Substitutions in a nanobody against an Escherichia coli fimbrial protein

The nanobody covers a patch of loops and short stretches of strand on this E. coli fimbrial protein, including the end of the chain shown. Hydrophobic side chains lie there among polar and charged ones.

Target sequence: MKLNRLLCVFLIAMLNINSAGASTKTLSSTLTINANFFAPSCDITVPSEHSLGLLTPGDNVEHNKINIEISCQGNYSYNTGLVASVIKGGGLDTSQTSVQMLVNDNKNGVFLSLKDDKNNLIKMTGDKLDVFCVGAPGKRNCSIIPITNVLSDATTGLVIAVIRFSIVYS

Starting nanobody: QLQLVESGGGLVQAGGSMRLSCAASRNVRILVWGWHRQAPGKQRELVAKIFGRYPFYADSVKGRFTISRDNTKNTVYLQMNSLKVEDTAVYYCAARDSDSGEAYWGQGTQVTVSS

In silico complex, binder last:
Amino acid sequence: MKLNRLLCVFLIAMLNINSAGASTKTLSSTLTINANFFAPSCDITVPSEHSLGLLTPGDNVEHNKINIEISCQGNYSYNTGLVASVIKGGGLDTSQTSVQMLVNDNKNGVFLSLKDDKNNLIKMTGDKLDVFCVGAPGKRNCSIIPITNVLSDATTGLVIAVIRFSIVYS
Amino acid sequence: QLQLVESGGGLVQAGGSMRLSCAASRNVRILVWGWHRQAPGKQRELVAKIFGRYPFYADSVKGRFTISRDNTKNTVYLQMNSLKVEDTAVYYCAARDSDSGEAYWGQGTQVTVSS
């Protein structure tokens, strides 16, 4: 395995301290006469940041799982799921499953995808129709596998993407 | 106004198959499609729903019925196999709009399973 000078520089610069994404939650509590639905409070627990370590050129490299805990309160029968949105990144590819990561807000040749626990790539569109990790209400865990594709000519630096996870109710 | 139009109901012999369809009257993004049924003298019950791409079934139909959707046609389907007399009911299509969260119902289609 070749040690890539690009990734050695990334490790030295890879303290993600200044780019920590804010943990975001969607709390949906809706009571309308027309809907006759009760939307109990749900919370998402996810690390505020997740390091991918040293990156070297290569395709479809899997990284350590991100564990997302969904915890809902209340007595209800609806299913819940997650949607993923790109808050900071270089835009999605045509399949909507890959986003270019950024170095100092510039594209750099590192691409991020996320895979769910059913081995499906996640569309990071923020669209409720692209819901993943669908399950019963209550408390459960959802594991996400980050996948990188790093071009041989990717620029050096600290690579960052910010992904927001939100709860969707059925 | 959004309207849901069911089709495909009718008379079928026990053990037979039938496919129901339901189409939205305009191009909207439906988060949840559902099929409900109401037998004479009984309360309306959920038969199947599809949340995004994830289907769910009542225990009484699991393994016999299949729900599917075609987002390009704004249509949901219910394939009903191995039909039983107790499946006789009026079947209603339901939809929940992705954006507004509003729920809509079709007018229903009769399914009659003869022994």
């Amino acid at each position: 395995m070749k040690l890539n000078r690009l990734l050695c520089v990334f490790l030295i610069a890879m303290l993600n301290i200044n780019s920590a994404g804010a943990s975001t939650k969607t709390l949906s509590s809706t009571l309308t006469i027309n809907a006759n639905f009760f939307a109990p409070s749900c919370d998402i627990t996810v690390p505020s940041e997740h390091s991918l370590g040293l990156l070297t050129p290569g395709d479809n490299v899997e990284h350590n799982k991100i564990n997302i805990e969904i915890s809902c309160q209340g007595n209800y029968s609806y299913n819940t799921g997650l949607v993923a949105s790109v808050i900071k990144g270089g835009g999605l590819d045509t399949s909507q499953t890959s986003v270019q990561m950024l170095v100092n807000d510039n594209k750099n040749g590192v691409f991020l995808s996320l895979k769910d626990d059913k081995n499906n790539l996640i569309k990071m569109t923020g669209d409720k129709l692209d819901v993943f990790c669908v399950g019963a209400p209550g408390k459960r865990n959802c594991s996400i596998i980050p996948i990188t594709n790093v071009l041989s000519d990717a620029t050096t630096g600290l690579v960052i993407a910010v992904i927001r996870f939100s709860i969707v109710y059925s | 106004q959004l309207q849901l139009v069911e089709s495909g109901g009718g008379l079928v012999q026990a053990g037979g198959s039938m496919r129901l369809s339901c189409a939205a009257s305009r191009n909207v993004r439906i988060l949840v499609w559902g099929w409900h049924r109401q037998a004479p003298g009984k309360q309306r019950e959920l038969v199947a729903k599809i949340f995004g791409r994830y289907p769910f079934y009542a225990d009484s139909v699991k393994g016999r019925f299949t729900i599917s959707r075609d987002n390009t046609k704004n249509t949901v389907y219910l394939q009903m196999n191995s039909l039983k007399v107790e499946d006789t009911a009026v079947y209603y299509c339901a939809a929940r709009d992705s954006d507004s969260g509003e729920a809509y119902w079709g007018q229903g289609t009769q399914v009659t399973v003869s022994s």

All structures and binding effects described here are computed, not measured. Numbering is sequential along each chain rather than by an antibody scheme. Every substitution is in the binder, and each mutant is built on and compared with the current lead, initially the starting nanobody.

1. In the model, L31→I in CDR1 with R96→V in CDR3 makes the binder far less sticky toward the target. In the lead, L31 rests against target K128, while R96 hydrogen-bonds to the backbone of target Y169 and S170. Valine's side chain cannot make such bonds, but the mutant has no reliable pose and neither substitution can be blamed alone.

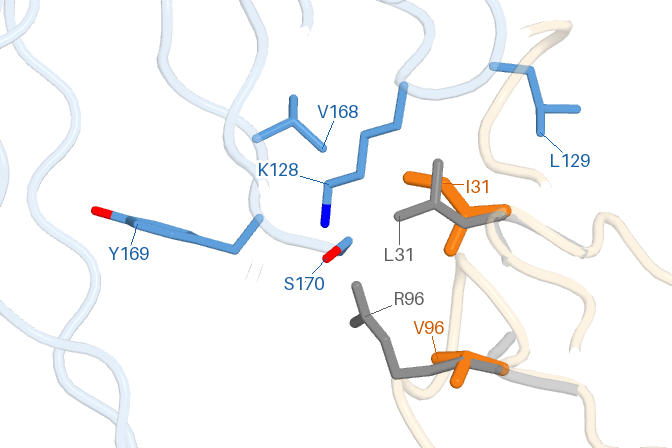
L31→I and R96→V laid onto the earlier pose near target K128, Y169 and S170, with old side chains gray, new ones orange and target residues blue. These views use one predicted model apiece and draw its polar contacts as dashes; some don't hold up in repeat predictions, and the text doesn't count them.

2. The modeled complex suggests that F56→I in CDR2 tightens binding. Phenylalanine touches target N79 and V134, whereas isoleucine keeps only N79, and binder Y54 gains a hydrogen bond to target D116. The smaller side chain may let the loop settle differently. This mutant becomes the current lead.

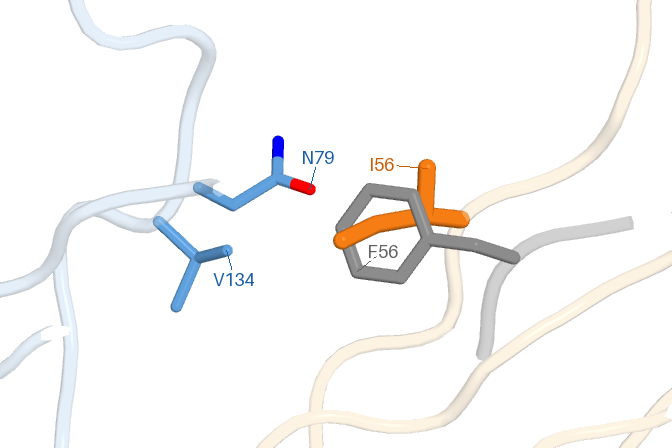
F56→I beside target N79 and V134.

3. F51→S in CDR2 is predicted to be highly unfavorable for binding. The ring lies against target N79, T80, V131, V134, V168, Y169 and S170, and with serine the binder cannot be placed with confidence. A small polar group probably leaves this broad surface unfilled.

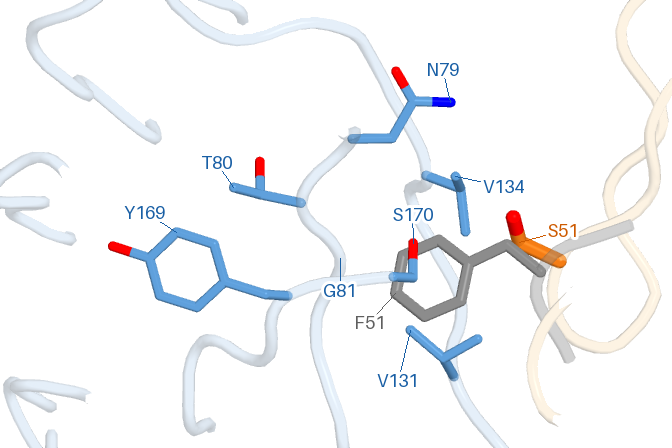
F51→S among target N79, T80, V131, V134, Y169 and S170.

4. Engineered into the current lead, Y54→F in CDR2 and S98→A in CDR3 greatly loosen predicted binding. Y54 hydrogen-bonds to target D116 and contacts target K118, V131, F132 and V134, while S98 only grazes target K128. Both lose a hydroxyl and no dependable pose emerges. The tyrosine has more to lose, though this pair does not separate the effects.

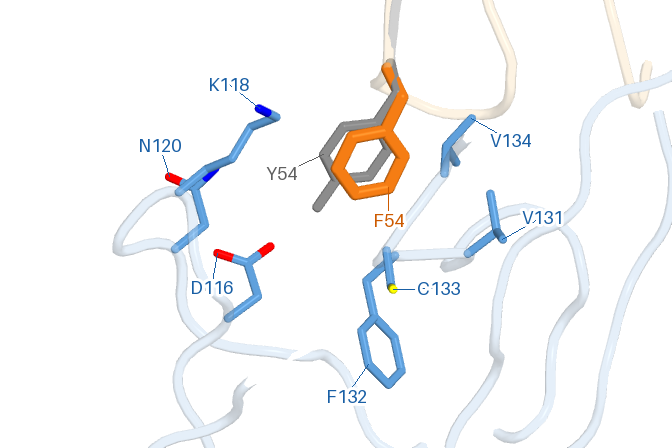
Y54→F laid onto the earlier pose near target D116, K118, V131, F132 and V134.

5. Should R96→M be adopted, the target is expected to be held more weakly. Methionine still touches target S170 but loses arginine's hydrogen bonds to the backbone of target Y169 and S170. Length without a polar tip seems insufficient here.

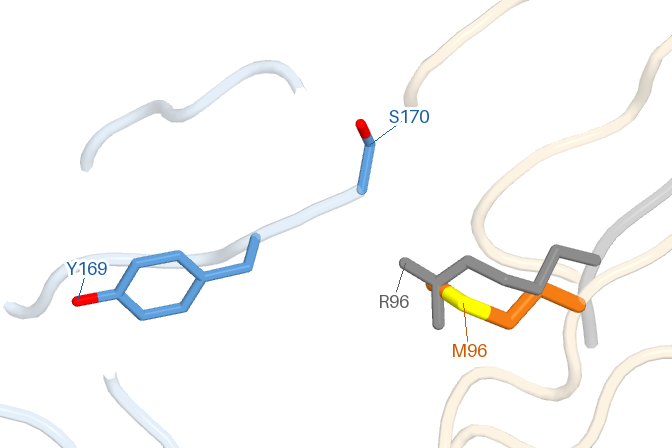
R96→M beside target Y169 and S170.

6. R96→T renders the binder less potent in predicted binding. The same backbone bonds disappear, and threonine keeps no lasting contact with the target. Although polar, it is probably too short to reach.

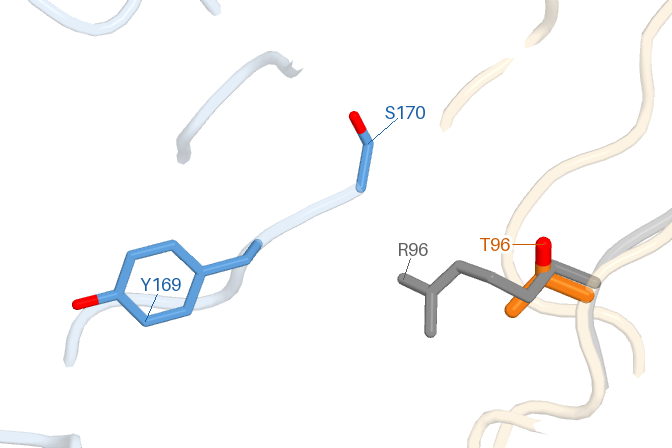
R96→T with target Y169 and S170.

7. In the model, R96→Y leaves the binder much less sticky. Arginine's contacts with target Y169 and S170 give way to an uncertain pose. A rigid, bulky ring may fit poorly where a flexible chain meets the target's backbone.

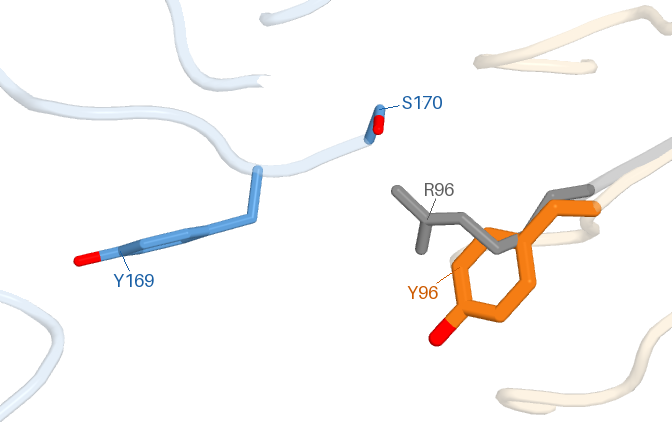
R96→Y laid onto the earlier pose near target Y169 and S170.

8. Modeling suggests that V32→N in CDR1 with R96→Y loosens binding sharply. Both original residues contact target S170, and the mutant finds no trustworthy placement. Since R96→Y alone is already very damaging, the effect of asparagine is unknown, beyond its failure to rescue the design.

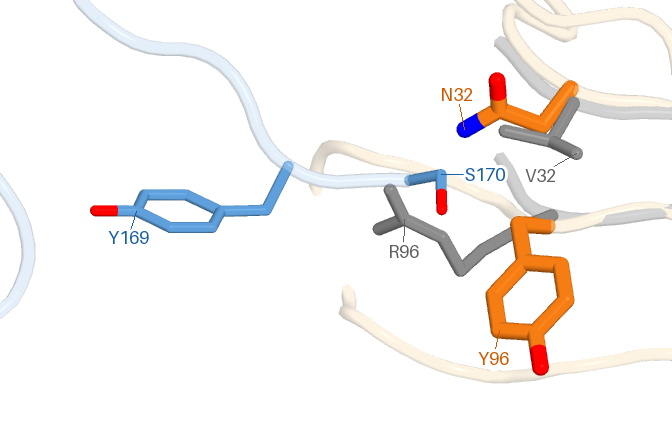
V32→N and R96→Y laid onto the earlier pose near target Y169 and S170.

9. L31→M in CDR1 with K49→L in CDR2 is computed to be unfavorable for binding. Methionine preserves the contact with target K128, but leucine gives up lysine's hydrogen bonds to target N79 and S170 and merely brushes N79. Elsewhere, binder R53 gains a hydrogen bond to the backbone of target L121, and binder Y54 leaves target V131. The lost lysine bonds are a plausible cause, though not an isolated one.

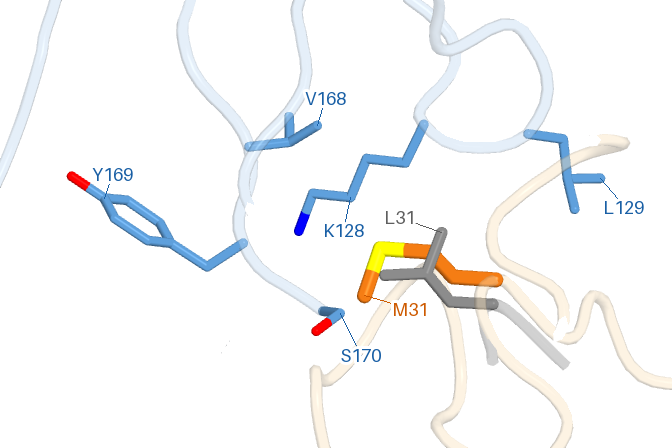
L31→M near target K128, L129 and V168.

10. Built into the current lead, G52→A in CDR2 and A103→D in CDR3 tighten predicted binding. Glycine only skims target L129 and V131, whereas alanine sits against L129. Binder R53 gains a hydrogen bond to the backbone of target V131, while binder Y54 loses its bond to target D116 and its contact with target F132. Position 103 makes no stable target contact before or after. The added methyl may fill a small hydrophobic gap, but the credit belongs to the pair, and both join I56 in the new lead.

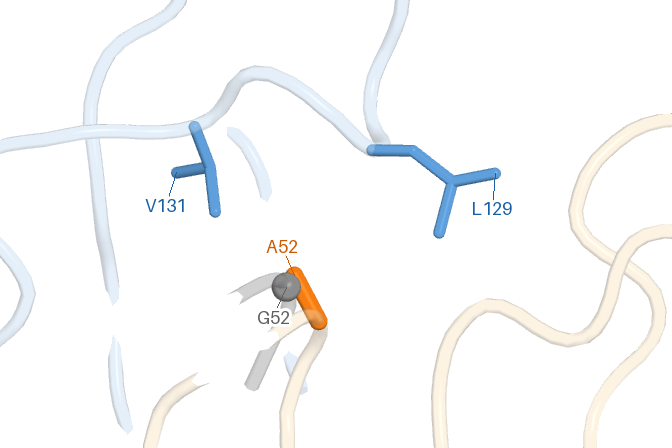
G52→A beside target L129 and V131.

11. Should I30→R in CDR1 and A52→L in CDR2 be adopted, the predicted hold on the target becomes far weaker. In the lead, I30 lightly touches target L129 and A52 rests on it. The mutant has no convincing pose. Leucine may overfill the gap, arginine may be ill suited beside a hydrophobic residue, or both.

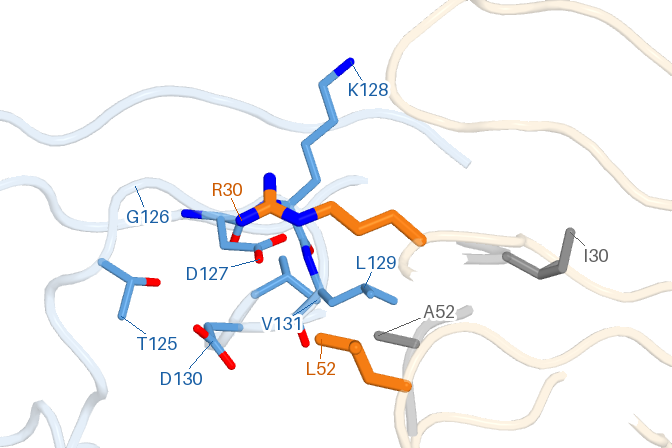
I30→R and A52→L laid onto the earlier pose along target T125 to V131.

12. R96→E leaves the binder about equally potent in predicted binding, and the lead is kept. In this lead, arginine bonds to the backbone of target S170 but no longer to Y169. Glutamate scarcely reaches S170, while binder Y54 regains target F132. The contacts do not fully explain why a charge reversal is tolerated, though arginine may matter less now than in the earlier lead.

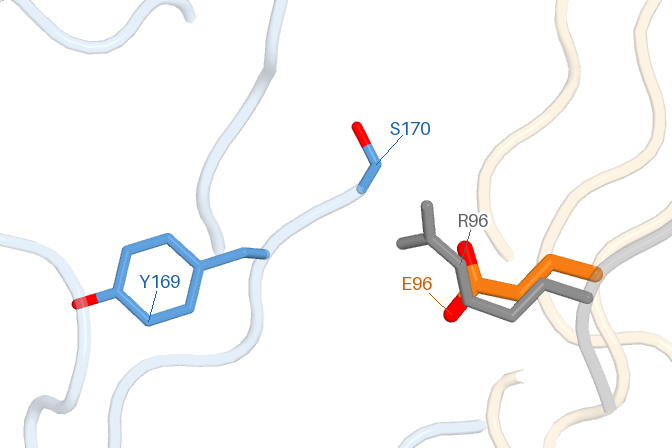
R96→E beside target Y169 and S170.

13. In the model, R29→T in CDR1 with I56→L in CDR2 renders the binder far less sticky. Threonine stays against target L129 but loses the salt bridge to target D127, and leucine loses isoleucine's contact with target N79. Binder L31 also leaves target L129, while the backbone of binder S98 gains a hydrogen bond to target K128. Losses in both loops may add up, but their shares are unknown.

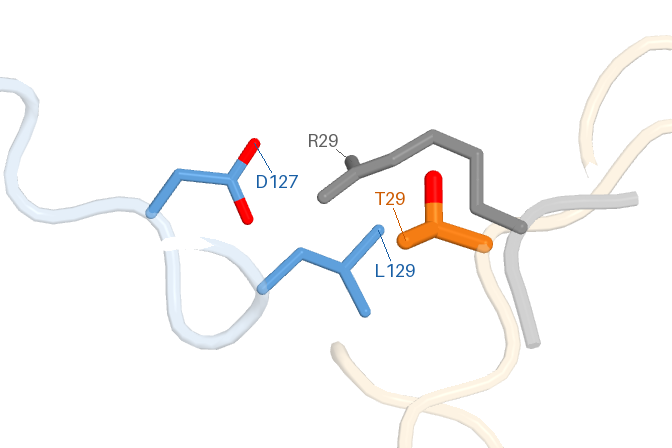
R29→T near target D127 and L129.

14. The modeled complex suggests that Y54→F alone greatly loosens binding. Tyrosine lies against target V131 and V134, whereas phenylalanine holds no consistent contact and the binder shifts position. The hydroxyl appears important, yet it has no hydrogen bond to the target in this lead, so the contacts do not show why.

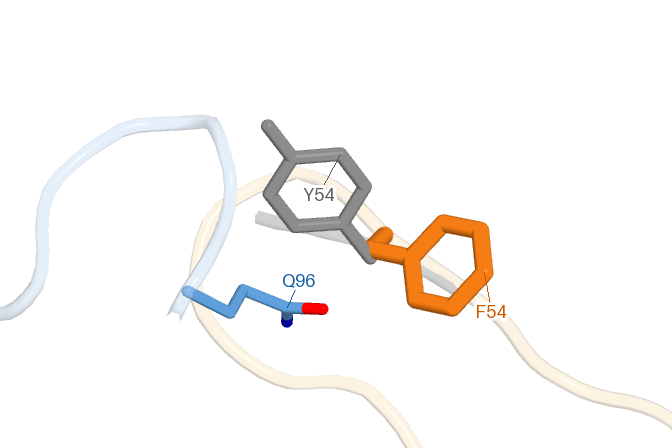
Y54→F with the old binder laid onto the new pose, showing target Q96.

15. R29→E is predicted to be unfavorable for binding. Contact with target L129 survives, but the salt bridge to target D127 gives way to neighboring negative charges that probably repel. Binder L31 trades target L129 for V168, and the backbone of binder S98 bonds to target K128, without making up the loss.

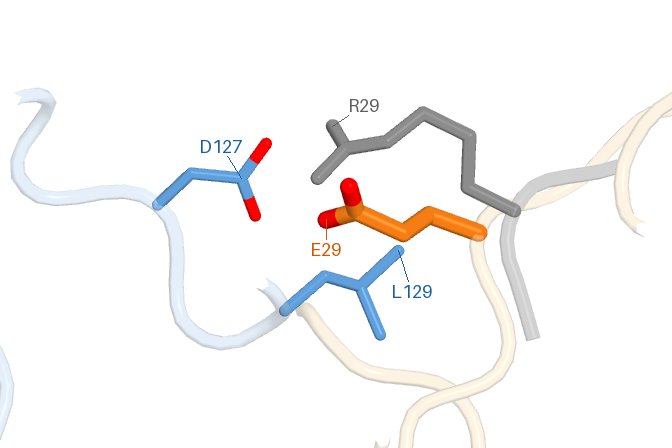
R29→E near target D127 and L129.

The best design carries G52→A, F56→I and A103→D. It is predicted to bind far better than the starting nanobody, through a confidently modeled interface.

Final sequence: QLQLVESGGGLVQAGGSMRLSCAASRNVRILVWGWHRQAPGKQRELVAKIFARYPIYADSVKGRFTISRDNTKNTVYLQMNSLKVEDTAVYYCAARDSDSGEDYWGQGTQVTVSS

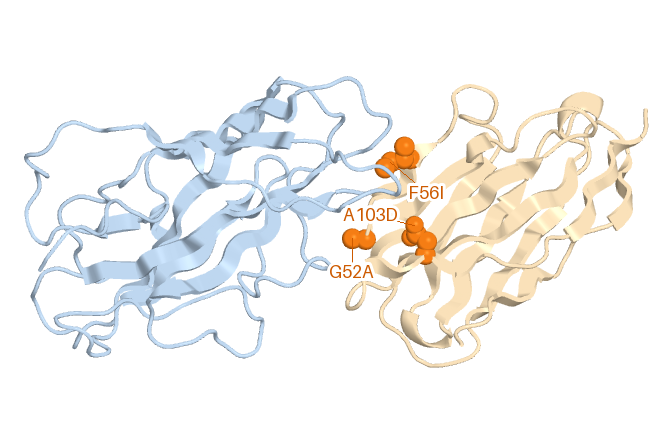
The final complex, with the target pale blue, the binder pale orange and the side chains from G52→A, F56→I and A103→D as orange spheres.

The predictions favor an interface built around binder CDR2: a large hydrophobic ring at F51, and tyrosine at 54 against target V131 and V134. Beside them, isoleucine is preferred to phenylalanine at 56, and a small alanine at 52, tested together with D103, fits against target L129. Polar contacts complete the site, with positive R29 facing target D127, and K49 and R96 hydrogen-bonding to target S170, although K49 is never tested alone.

The predictions argue against serine at binder position 51, phenylalanine at 54 and a negative charge at 29. At 96, methionine, threonine and especially tyrosine fare worse than arginine, while glutamate is tolerated in the later lead. Extra bulk at 52 combined with a positive charge at 30 is also best avoided.